The target is a thioredoxin family protein from Uliginosibacterium sp., possibly a single domain of it, and the binder is a nanobody (VHH).

Target sequence: MSNLFVACLCAEWCGTCREYRPEFVRLGERFPQVAFVWVDIEDSPEVVDDLDVENFPSIVIQRGNDVLFYGPMLPQIGLLERLIQTYLALTDEEARAYVQGNSERLAWQGFADIRGRLPS

Starting design: QVQLQESGGGLVQAGGSLRLSCAASAAISSFAYSGWYRQAPGKERAAAAAANKNGRTNAADSVKGRFTISRDNAKNTVYLQMNSLKPEDTAVYYCAAGPSSSSKEDYWGQGTQVTVSS

In silico complex, binder last:
């Protein structure tokens, strides 16, 4: 089991979200080593309360508690798939260096840590 | 369009402190993030510290506990407090900020030299 975690931040009232969710679920079935979580921002406001989720879908990708990606993504599942494949190829050390090398990614840490906010 | 201007760099002995300033021509409260990068001689530019829109801050592992980023919204200024400086902290330090819109490029300052003598 990899340490990779993928959350989709969406809302039930959004038509794009309703269309995207089945593709997200099917993608998760193809990567059983990766945790996939759908987060409805209206059902779980405490999880996303201090985030600036302006567009749907918005994606969070984490390795352990390190946030590798946070932001809106076009609702084309192949884009998410390519990112997952790229991040699965990283070692823990490489993922940490990737986060540390860029101020925007550094700014996401703790702030966009969805994994740490979900109930276990 | 947004101008960032660094100041406060200079020569300091190891163990000393400096505070860098980054004056912005627009309201810093509207930036998605603000941060400091540094580039040592012969090395690639790397992040040192960052603050998100909500005021949460982080520092790179190499400077954690020694460098602190802060903001003064009234003065439109971002600061980097650098304590316990080491010779390996010698670099050109750049202020950077990200706009709220994901379609716009980040803003960058021109850089300020920090030199730490042993």
């Amino acid at each position: 089991m990899s340490n990779l975690f993928v959350a989709c931040l969406c809302a039930e009232w959004c038509g794009t979200c309703r269309e995207y969710r089945p593709e997200f679920v099917r993608l998760g079935e193809r990567f059983p080593q990766v945790a996939f979580v759908w987060v409805d921002i209206e059902d779980s406001p405490e999880v996303v309360d201090d985030l600036d989720v302006e567009n749907f879908p918005s994606i969070v990708i984490q390795r352990g508690n390190d946030v590798l990606f946070y932001g809106p993504m076009l609702p084309q599942i192949g884009l998410l798939e390519r990112l997952i494949q790229t991040y699965l190829a990283l070692t823990d050390e490489e993922a940490r260096a990737y986060v540390q090398g860029n101020s925007e990614r550094l700014a996401w840490q703790g702030f966009a840590d969805i994994r740490g906010r979900l109930p276990s | 369009q947004v101008q960032l201007q660094e100041s406060g760099g200079g020569l300091v002995q190891a163990g000393g402190s400096l505070r860098l300033s980054c004056a912005a021509s627009a309201a810093i409260s509207s930036f998605a993030y603000s941060g400091w990068y540094r580039q040592a001689p012969g090395k690639e530019r790397a992040a040192a510290a960052a603050a998100n829109k909500n005021g949460r801050t982080n520092a790179a592992d190499s400077v954690k506990g020694r460098f602190t980023i802060s903001r003064d919204n009234a003065k439109n200024t971002v600061y980097l407090q650098m304590n316990s400086l080491k010779p390996e902290d010698t670099a050109v330090y750049y202020c950077a900020a990200g706009p709220s819109s994901s379609s716009k490029e980040d803003y960058w300052g021109q850089g300020t030299q920090v030199t730490v003598s042993s």

The starting design has no well-defined position on the target. Residues are numbered sequentially along each chain, not by an antibody scheme. Nothing here is measured: all structures and binding outcomes are computed predictions. Each step makes substitutions in the parent, the best design up to that point.

## Step 1: Y33W, N58G

Variant Y33W/N58G is predicted to be affinity-lowering. It enlarges an aromatic ring in CDR1 and removes an amide side chain from CDR2. Neither it nor the parent docks reliably, so contacts cannot explain the difference.

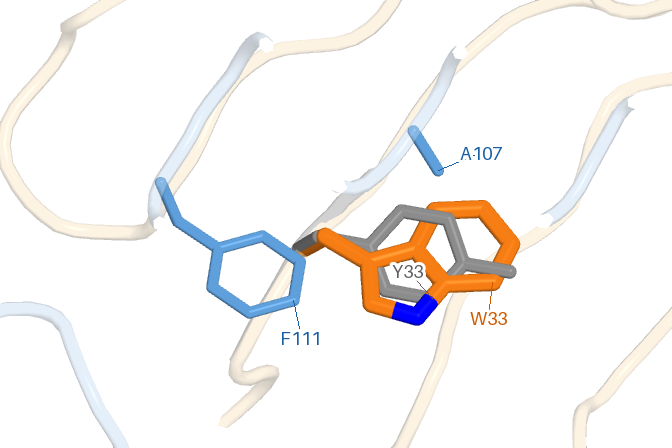
Y33W near target Ala107 and Phe111, with the parent overlaid on the variant's pose; close-ups show old side chains in gray, new ones in orange and target residues in blue. The close-ups each come from a single predicted structure, whose polar contacts are dashed; some don't hold up in repeat predictions, and the text doesn't count them.

## Step 2: A51G, N52Y

Given A51G and N52Y, the variant is expected to fall short of the parent in binding the target. CDR2 gains backbone freedom beside a bulky phenol, but the binder's placement remains uncertain.

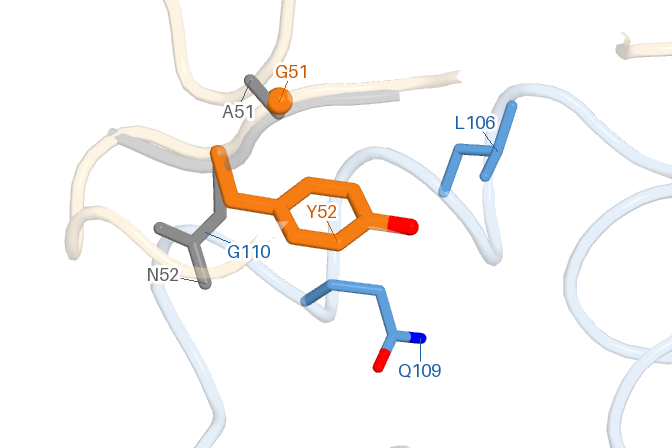
A51G and N52Y with target Leu106, Gln109 and Gly110, the parent overlaid on the variant's pose.

## Step 3: Y33R, N52R

If the binder acquires Y33R and N52R, the modelled complex is less stable. Arginines can pair with acidic residues, yet adding them to CDR1 and CDR2 here yields no dependable interface.

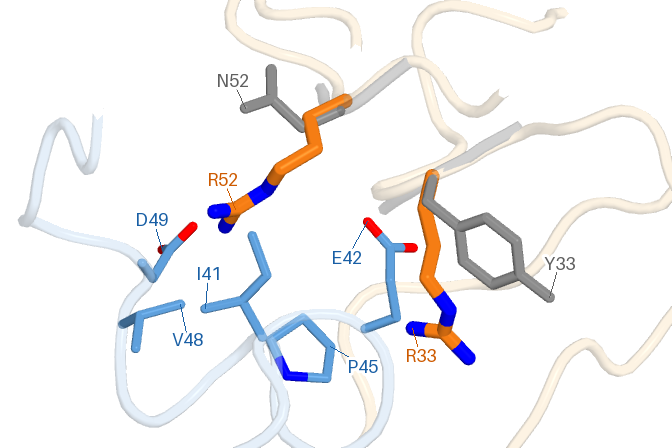
Y33R and N52R with target Ile41, Glu42 and Asp49, the parent overlaid on the variant's pose.

## Step 4: G35K, A51L, N52D, N58P

The G35K/A51L/N52D/N58P mutant is predicted to bind less avidly than the parent. CDR1 gains a positive charge, and CDR2 a leucine, a negative charge and a rigid proline. Without a settled pose, the cause stays open.

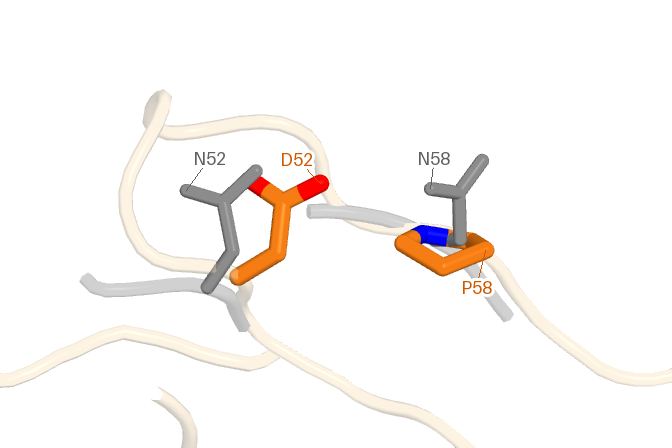
N52D and N58P, the parent overlaid on the variant's pose, with no target residue close enough to draw.

## Step 5: Y33H, N52Y, N54H, N58L

Variant Y33H/N52Y/N54H/N58L is computed to lower affinity. A smaller ring enters CDR1, while rings and a leucine replace the CDR2 asparagines. The added packing surface finds no consistent partner.

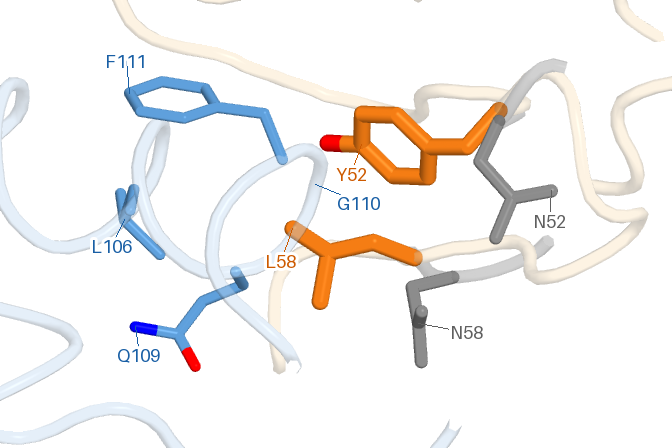
N52Y and N58L with target Leu106, Gln109 and Phe111, the parent overlaid on the variant's pose.

## Step 6: G35W, A50F, K53R, N54A

With G35W, A50F, K53R and N54A, the variant is expected to trail the parent in binding. Large aromatics replace tiny residues in CDR1 and CDR2, the charge at binder position 53 stays, and an amide goes. Docking is still unresolved.

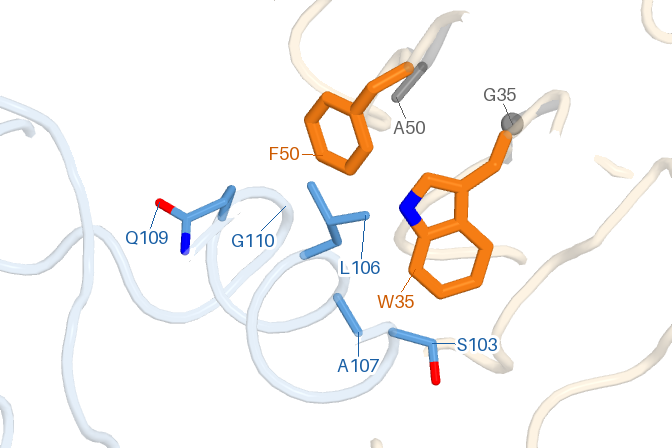
G35W and A50F with target Ser103, Leu106 and Ala107, the parent overlaid on the variant's pose.

## Step 7: R56S, A59I

Once the binder carries R56S and A59I, the complex is predicted to be less stable. CDR2 loses a positive charge and gains a branched hydrophobe, with no trustworthy contacts to interpret. The starting design remains the parent.

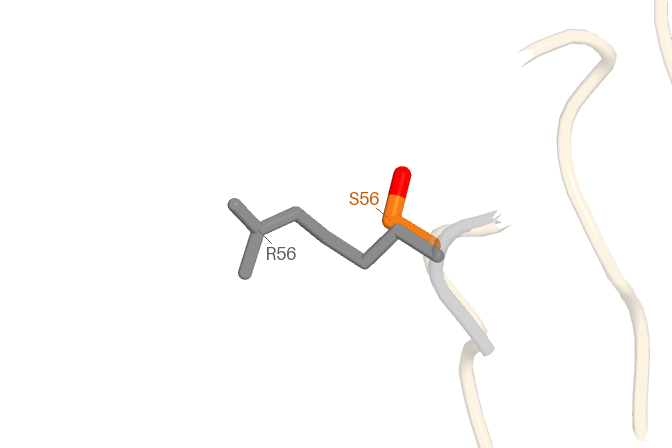
R56S, the parent overlaid on the variant's pose, with no target residue close enough to draw.

## Step 8: S101P, S102R

The S101P/S102R mutant is predicted to bind more avidly than the parent. A defined pose appears, in which Arg102 of the binder's CDR3 forms a salt bridge with Glu104 on a target helix. Binder Pro101 makes no lasting contact, though it may stiffen the loop. The charge pair is a plausible anchor, but the substitutions are not tested apart. Both are carried forward.

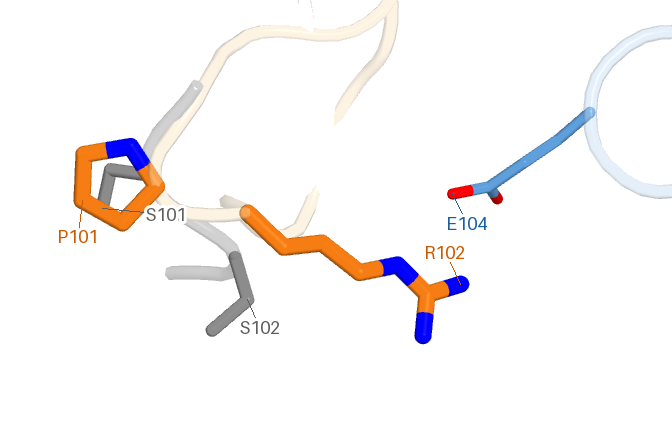
S101P and S102R with target Glu104.

## Step 9: N58A, E105D

Variant N58A/E105D is predicted to be strongly affinity-lowering. In the parent, binder Asn58 rests against target Leu106, while Glu105 in CDR3 has no persistent partner. With both shortened, the defined pose disappears. Reduced packing or a changed CDR3 shape could be responsible.

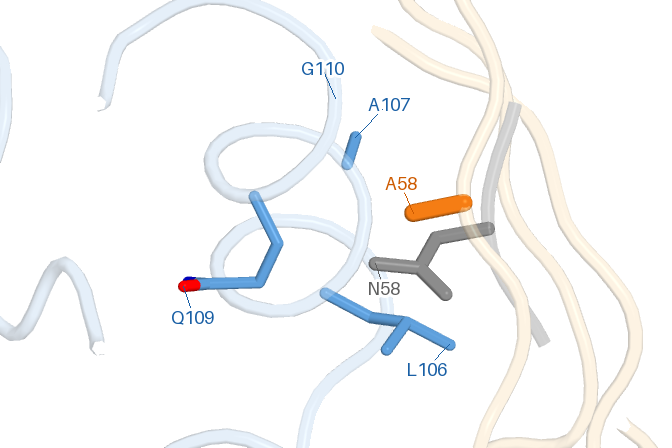
N58A with target Leu106, Ala107, Gln109 and Gly110.

## Step 10: N52Y, N58M, A59L, R102T

Given N52Y, N58M, A59L and R102T, the variant is expected to fall far short of the parent. The original CDR2 residues lie against target Ala107 and Phe111 (Asn52), lie against Leu106 (Asn58), or graze Gln100 and Leu106 (Ala59). All become larger, and threonine cannot reproduce the salt bridge from binder Arg102 to target Glu104. The pose is lost, perhaps through both crowding and the missing charge.

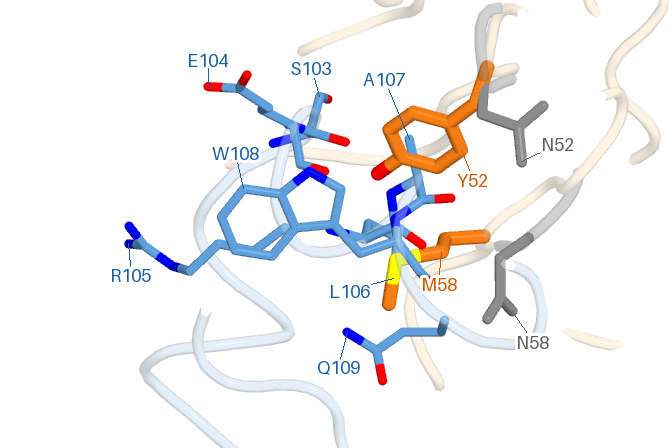
N52Y and N58M with target residues Ser103 to Gln109, the variant overlaid on the parent's pose.

## Step 11: A51V, N52F

If the binder acquires A51V and N52F, the modelled complex is much less stable. Binder Ala51 only brushes target Ala107, and binder Asn52 fits against Ala107 and Phe111. Although these partners are nonpolar, the greasier variant no longer docks reliably, so the space may not suit the new shapes.

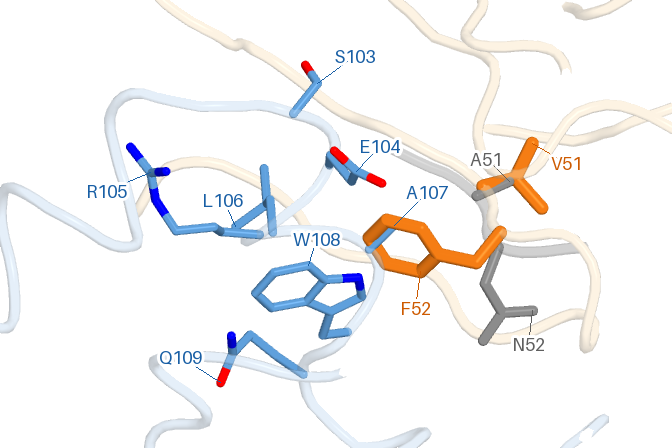
A51V and N52F with target residues Ser103 to Gln109, the variant overlaid on the parent's pose.

## Step 12: G35W, R56M

The G35W/R56M mutant is predicted to bind far less avidly than the parent. Binder Gly35 lies just within reach of target Ser103, probably leaving little room for tryptophan. Binder Arg56 pairs with target Asp50 and leans on Phe111; methionine could mimic that packing but not the charge. No clear pose survives.

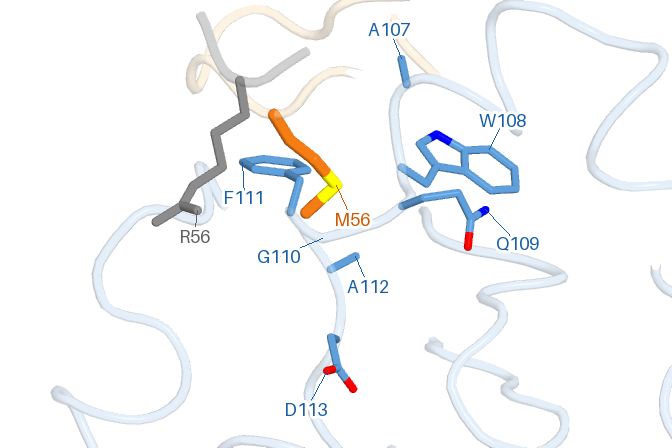
R56M with target residues Ala107 to Asp113, the variant overlaid on the parent's pose.

## Step 13: Y33D, N52S

Variant Y33D/N52S is computed to lower affinity sharply, and its placement becomes uncertain. Binder Tyr33 covers target Ser103 and Glu104, so aspartate removes a ring and may face a like charge. Serine also offers target Ala107 and Phe111 less surface than binder Asn52 does.

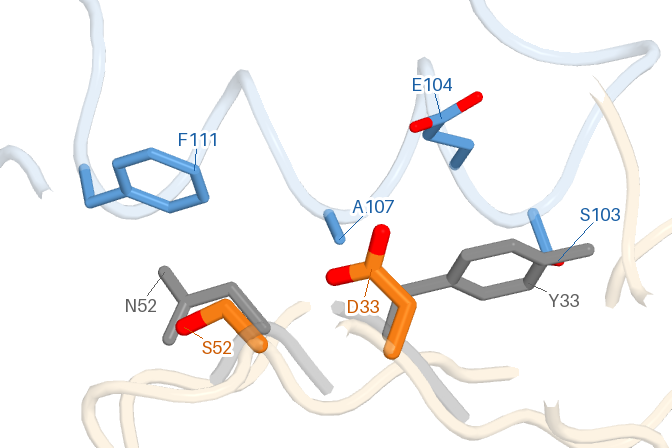
Y33D and N52S with target Ser103, Glu104, Ala107 and Phe111.

## Step 14: A51E, N54R, T57S, G98Q

With A51E, N54R, T57S and G98Q, the variant is expected to far surpass the parent in binding. In CDR2, Asn54 hydrogen-bonds to the backbone of target Asp50 and touches Phe111; Arg54 trades these contacts for a salt bridge with target Asp52. In CDR3, Gln98 packs against and hydrogen-bonds to target Glu104, which Gly98 does not reach. Binder Glu51 merely skims target Ala107, as the alanine does, and binder Ser57 makes a faint new contact with Gly110.

Binder Tyr33 also leaves target Ser103, settles against Ala107 and Trp108, and hydrogen-bonds to the latter. Binder Ala47 loses its packing on target Ser103, and binder Asn52 its packing on Ala107. The new polar contacts and reseated tyrosine probably outweigh these losses, though no substitution is isolated. All four are carried forward.

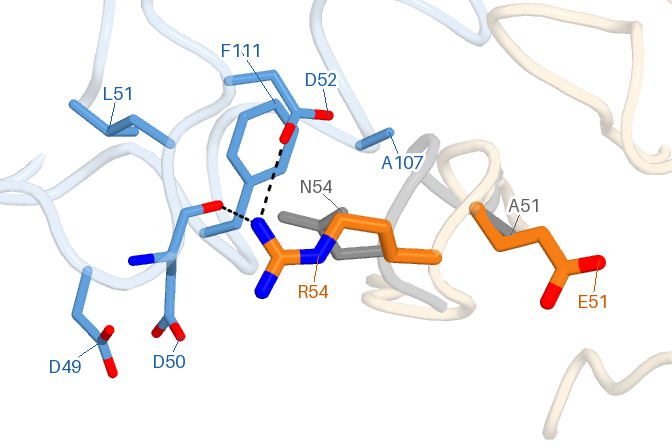
A51E and N54R with target Asp49, Asp50, Asp52, Ala107 and Phe111.

## Step 15: K53Y, R56N

Once the binder carries K53Y and R56N, the complex is predicted to be far less stable. Binder Lys53 only grazes target Asp52, whereas binder Arg56 bridges to Asp50 and lies against Phe111. Removing both positive charges beside this acidic loop plausibly explains why the pose dissolves.

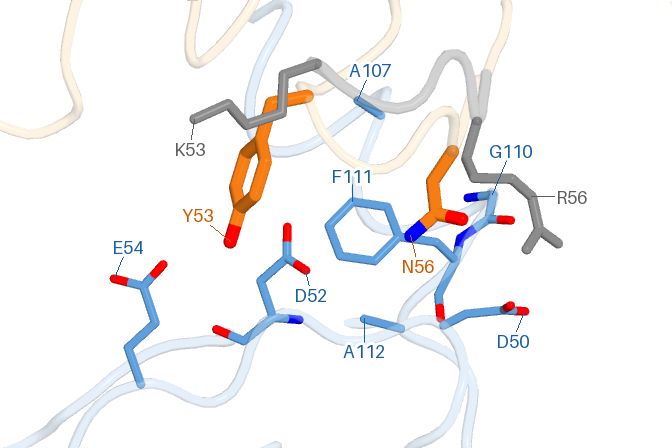
K53Y and R56N with target Asp50, Asp52, Glu54 and Phe111, the variant overlaid on the parent's pose.

## Step 16: Y33N, A50I, E51L, R102I

The Y33N/A50I/E51L/R102I mutant is predicted to bind much less avidly than the parent, and has no reliable pose. Asparagine is too small to match binder Tyr33 across target Glu104, Ala107, Trp108 and Phe111. Isoleucine may crowd the spot where binder Ala50 meets target Ser103, Leu106 and Ala107, while binder Glu51 has little contact to lose.

In this parent, binder Arg102 touches target Phe69, hydrogen-bonds to the Pro72 backbone and uses its own backbone to bond with Glu104. An isoleucine side chain cannot make the Pro72 bond. Any of these changes could contribute.

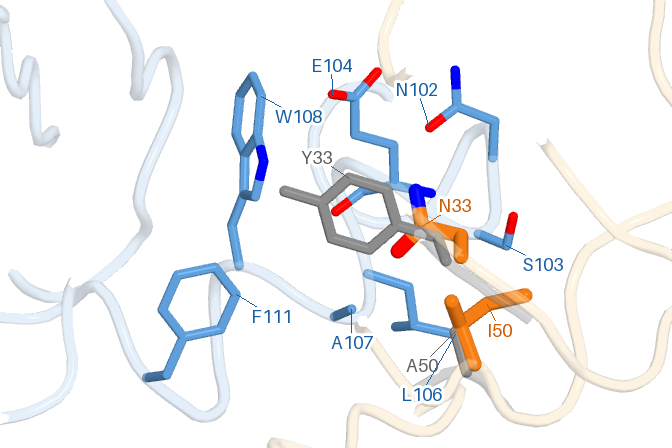
Y33N and A50I with target Ser103, Glu104, Leu106, Ala107, Trp108 and Phe111, the variant overlaid on the parent's pose.

## Step 17: K53R, Q98S

Variant K53R/Q98S is predicted to be strongly affinity-lowering. Binder Arg53 loses the lysine's light touch on target Asp52, and binder Ser98 loses the glutamine's packing and hydrogen bond with Glu104. Binder Tyr33 also parts from target Ala107 and Trp108. Binder Arg102 gains packing on target Gly71, but binder Arg56 approaches the like-charged target Arg117. Since the Tyr33 contacts arrive and leave with Gln98, the glutamine may help seat the ring.

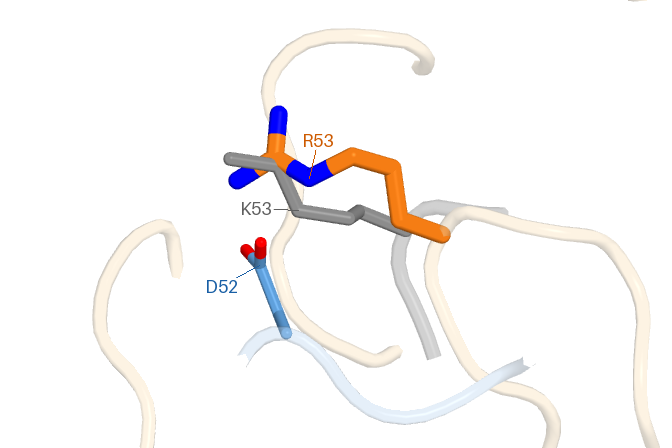
K53R with target Asp52.

## Step 18: E51A, N58A

Given E51A and N58A, the variant is expected to surpass the parent in binding. Restored binder Ala51 skims target Ala107 just as the glutamate does. Binder Ala58 gives up the asparagine's hydrogen bond to the target Leu106 backbone but keeps its packing against Leu106 and Gln109. Elsewhere, binder Arg54 gains a hydrogen bond to the target Asp49 backbone, and binder Arg102 leaves Phe69.

The contacts do not fully explain the gain; shedding an unpaired negative charge near an acidic target loop may help. N58A also features in step 9, so its effect seems to depend on the accompanying residues. Both substitutions are carried forward.

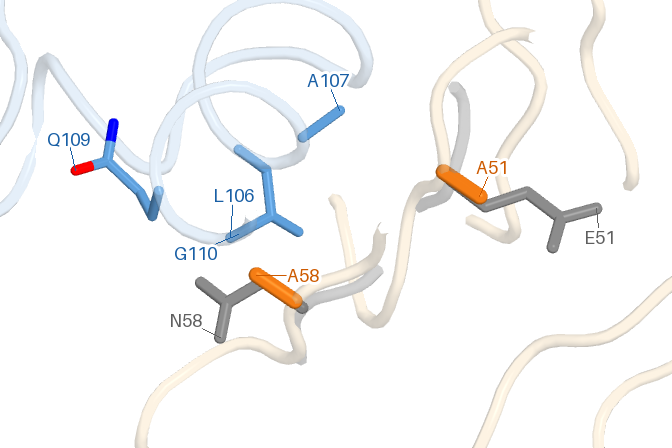
E51A and N58A with target Leu106, Ala107, Gln109 and Gly110.

## Step 19: A58G, Q98I, P99L, E105D

If the binder acquires A58G, Q98I, P99L and E105D, the modelled complex is less stable. Binder Gly58 only brushes target Leu106 and Ala107, losing the alanine's packing on Leu106 and Gln109. Binder Ile98 still lies against target Glu104 but cannot hydrogen-bond through its side chain. Binder positions 99 and 105 have no steady partner before or after. Renewed contact between binder Arg102 and target Phe69 apparently does not compensate, and the parent stays.

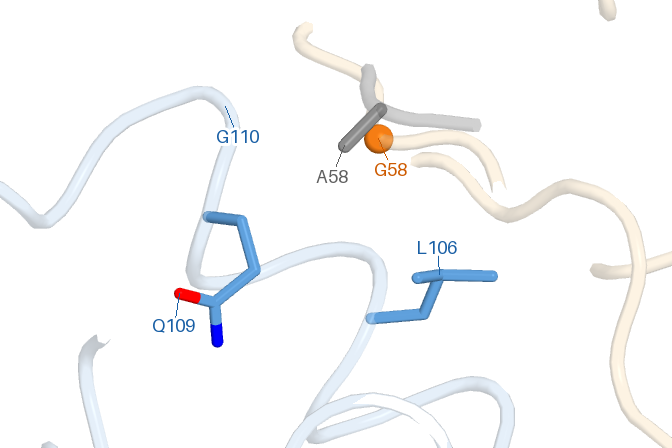
A58G with target Leu106, Gln109 and Gly110.

## The final design

The best design comes from step 18 and carries N54R, T57S, N58A, G98Q, S101P and S102R. It has a well-defined modelled interface and is predicted to bind far better than the start.

Final sequence: QVQLQESGGGLVQAGGSLRLSCAASAAISSFAYSGWYRQAPGKERAAAAAANKRGRSAAADSVKGRFTISRDNAKNTVYLQMNSLKPEDTAVYYCAAQPSPRSKEDYWGQGTQVTVSS

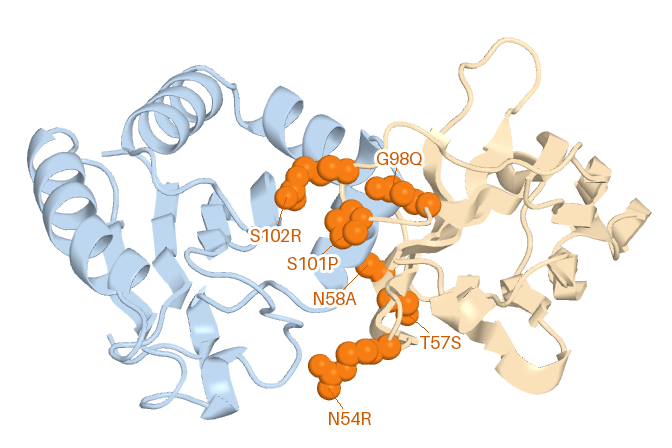
The whole final complex, with the target in pale blue, the binder in pale orange and the side chains that differ from the start as orange spheres.

## What this target wants

The predictions favor a binder that covers the target's largely helical stretch from Arg96 to Phe111. Binder Tyr33 supplies a polar aromatic that spans target Glu104, Ala107, Trp108 and Phe111 and hydrogen-bonds to Trp108. Alanines at binder positions 50 and 58 fit against target Leu106 and its neighbors, and binder Asn52 meets Phe111.

Long polar side chains are favored around this patch. Binder Gln98 hydrogen-bonds to target Glu104, and binder Arg102 reaches the Pro72 backbone while its own backbone engages Glu104. At the target's acidic loop, binder Arg56 pairs with Asp50 and binder Arg54 bonds to the Asp49 backbone. The framework contributes too, although these positions are never varied: binder Tyr37 hydrogen-bonds to target Ser103, binder Ala47 touches Asn102, and binder Asp61 pairs with Arg96 and bonds to Gln100.

The predictions disfavor variants that add bulk at binder positions 35, 50 or 52, replace Tyr33, remove the charge at 56 or 102, or take the amide from 98. Every step changes several residues, so these preferences are inferences from combinations.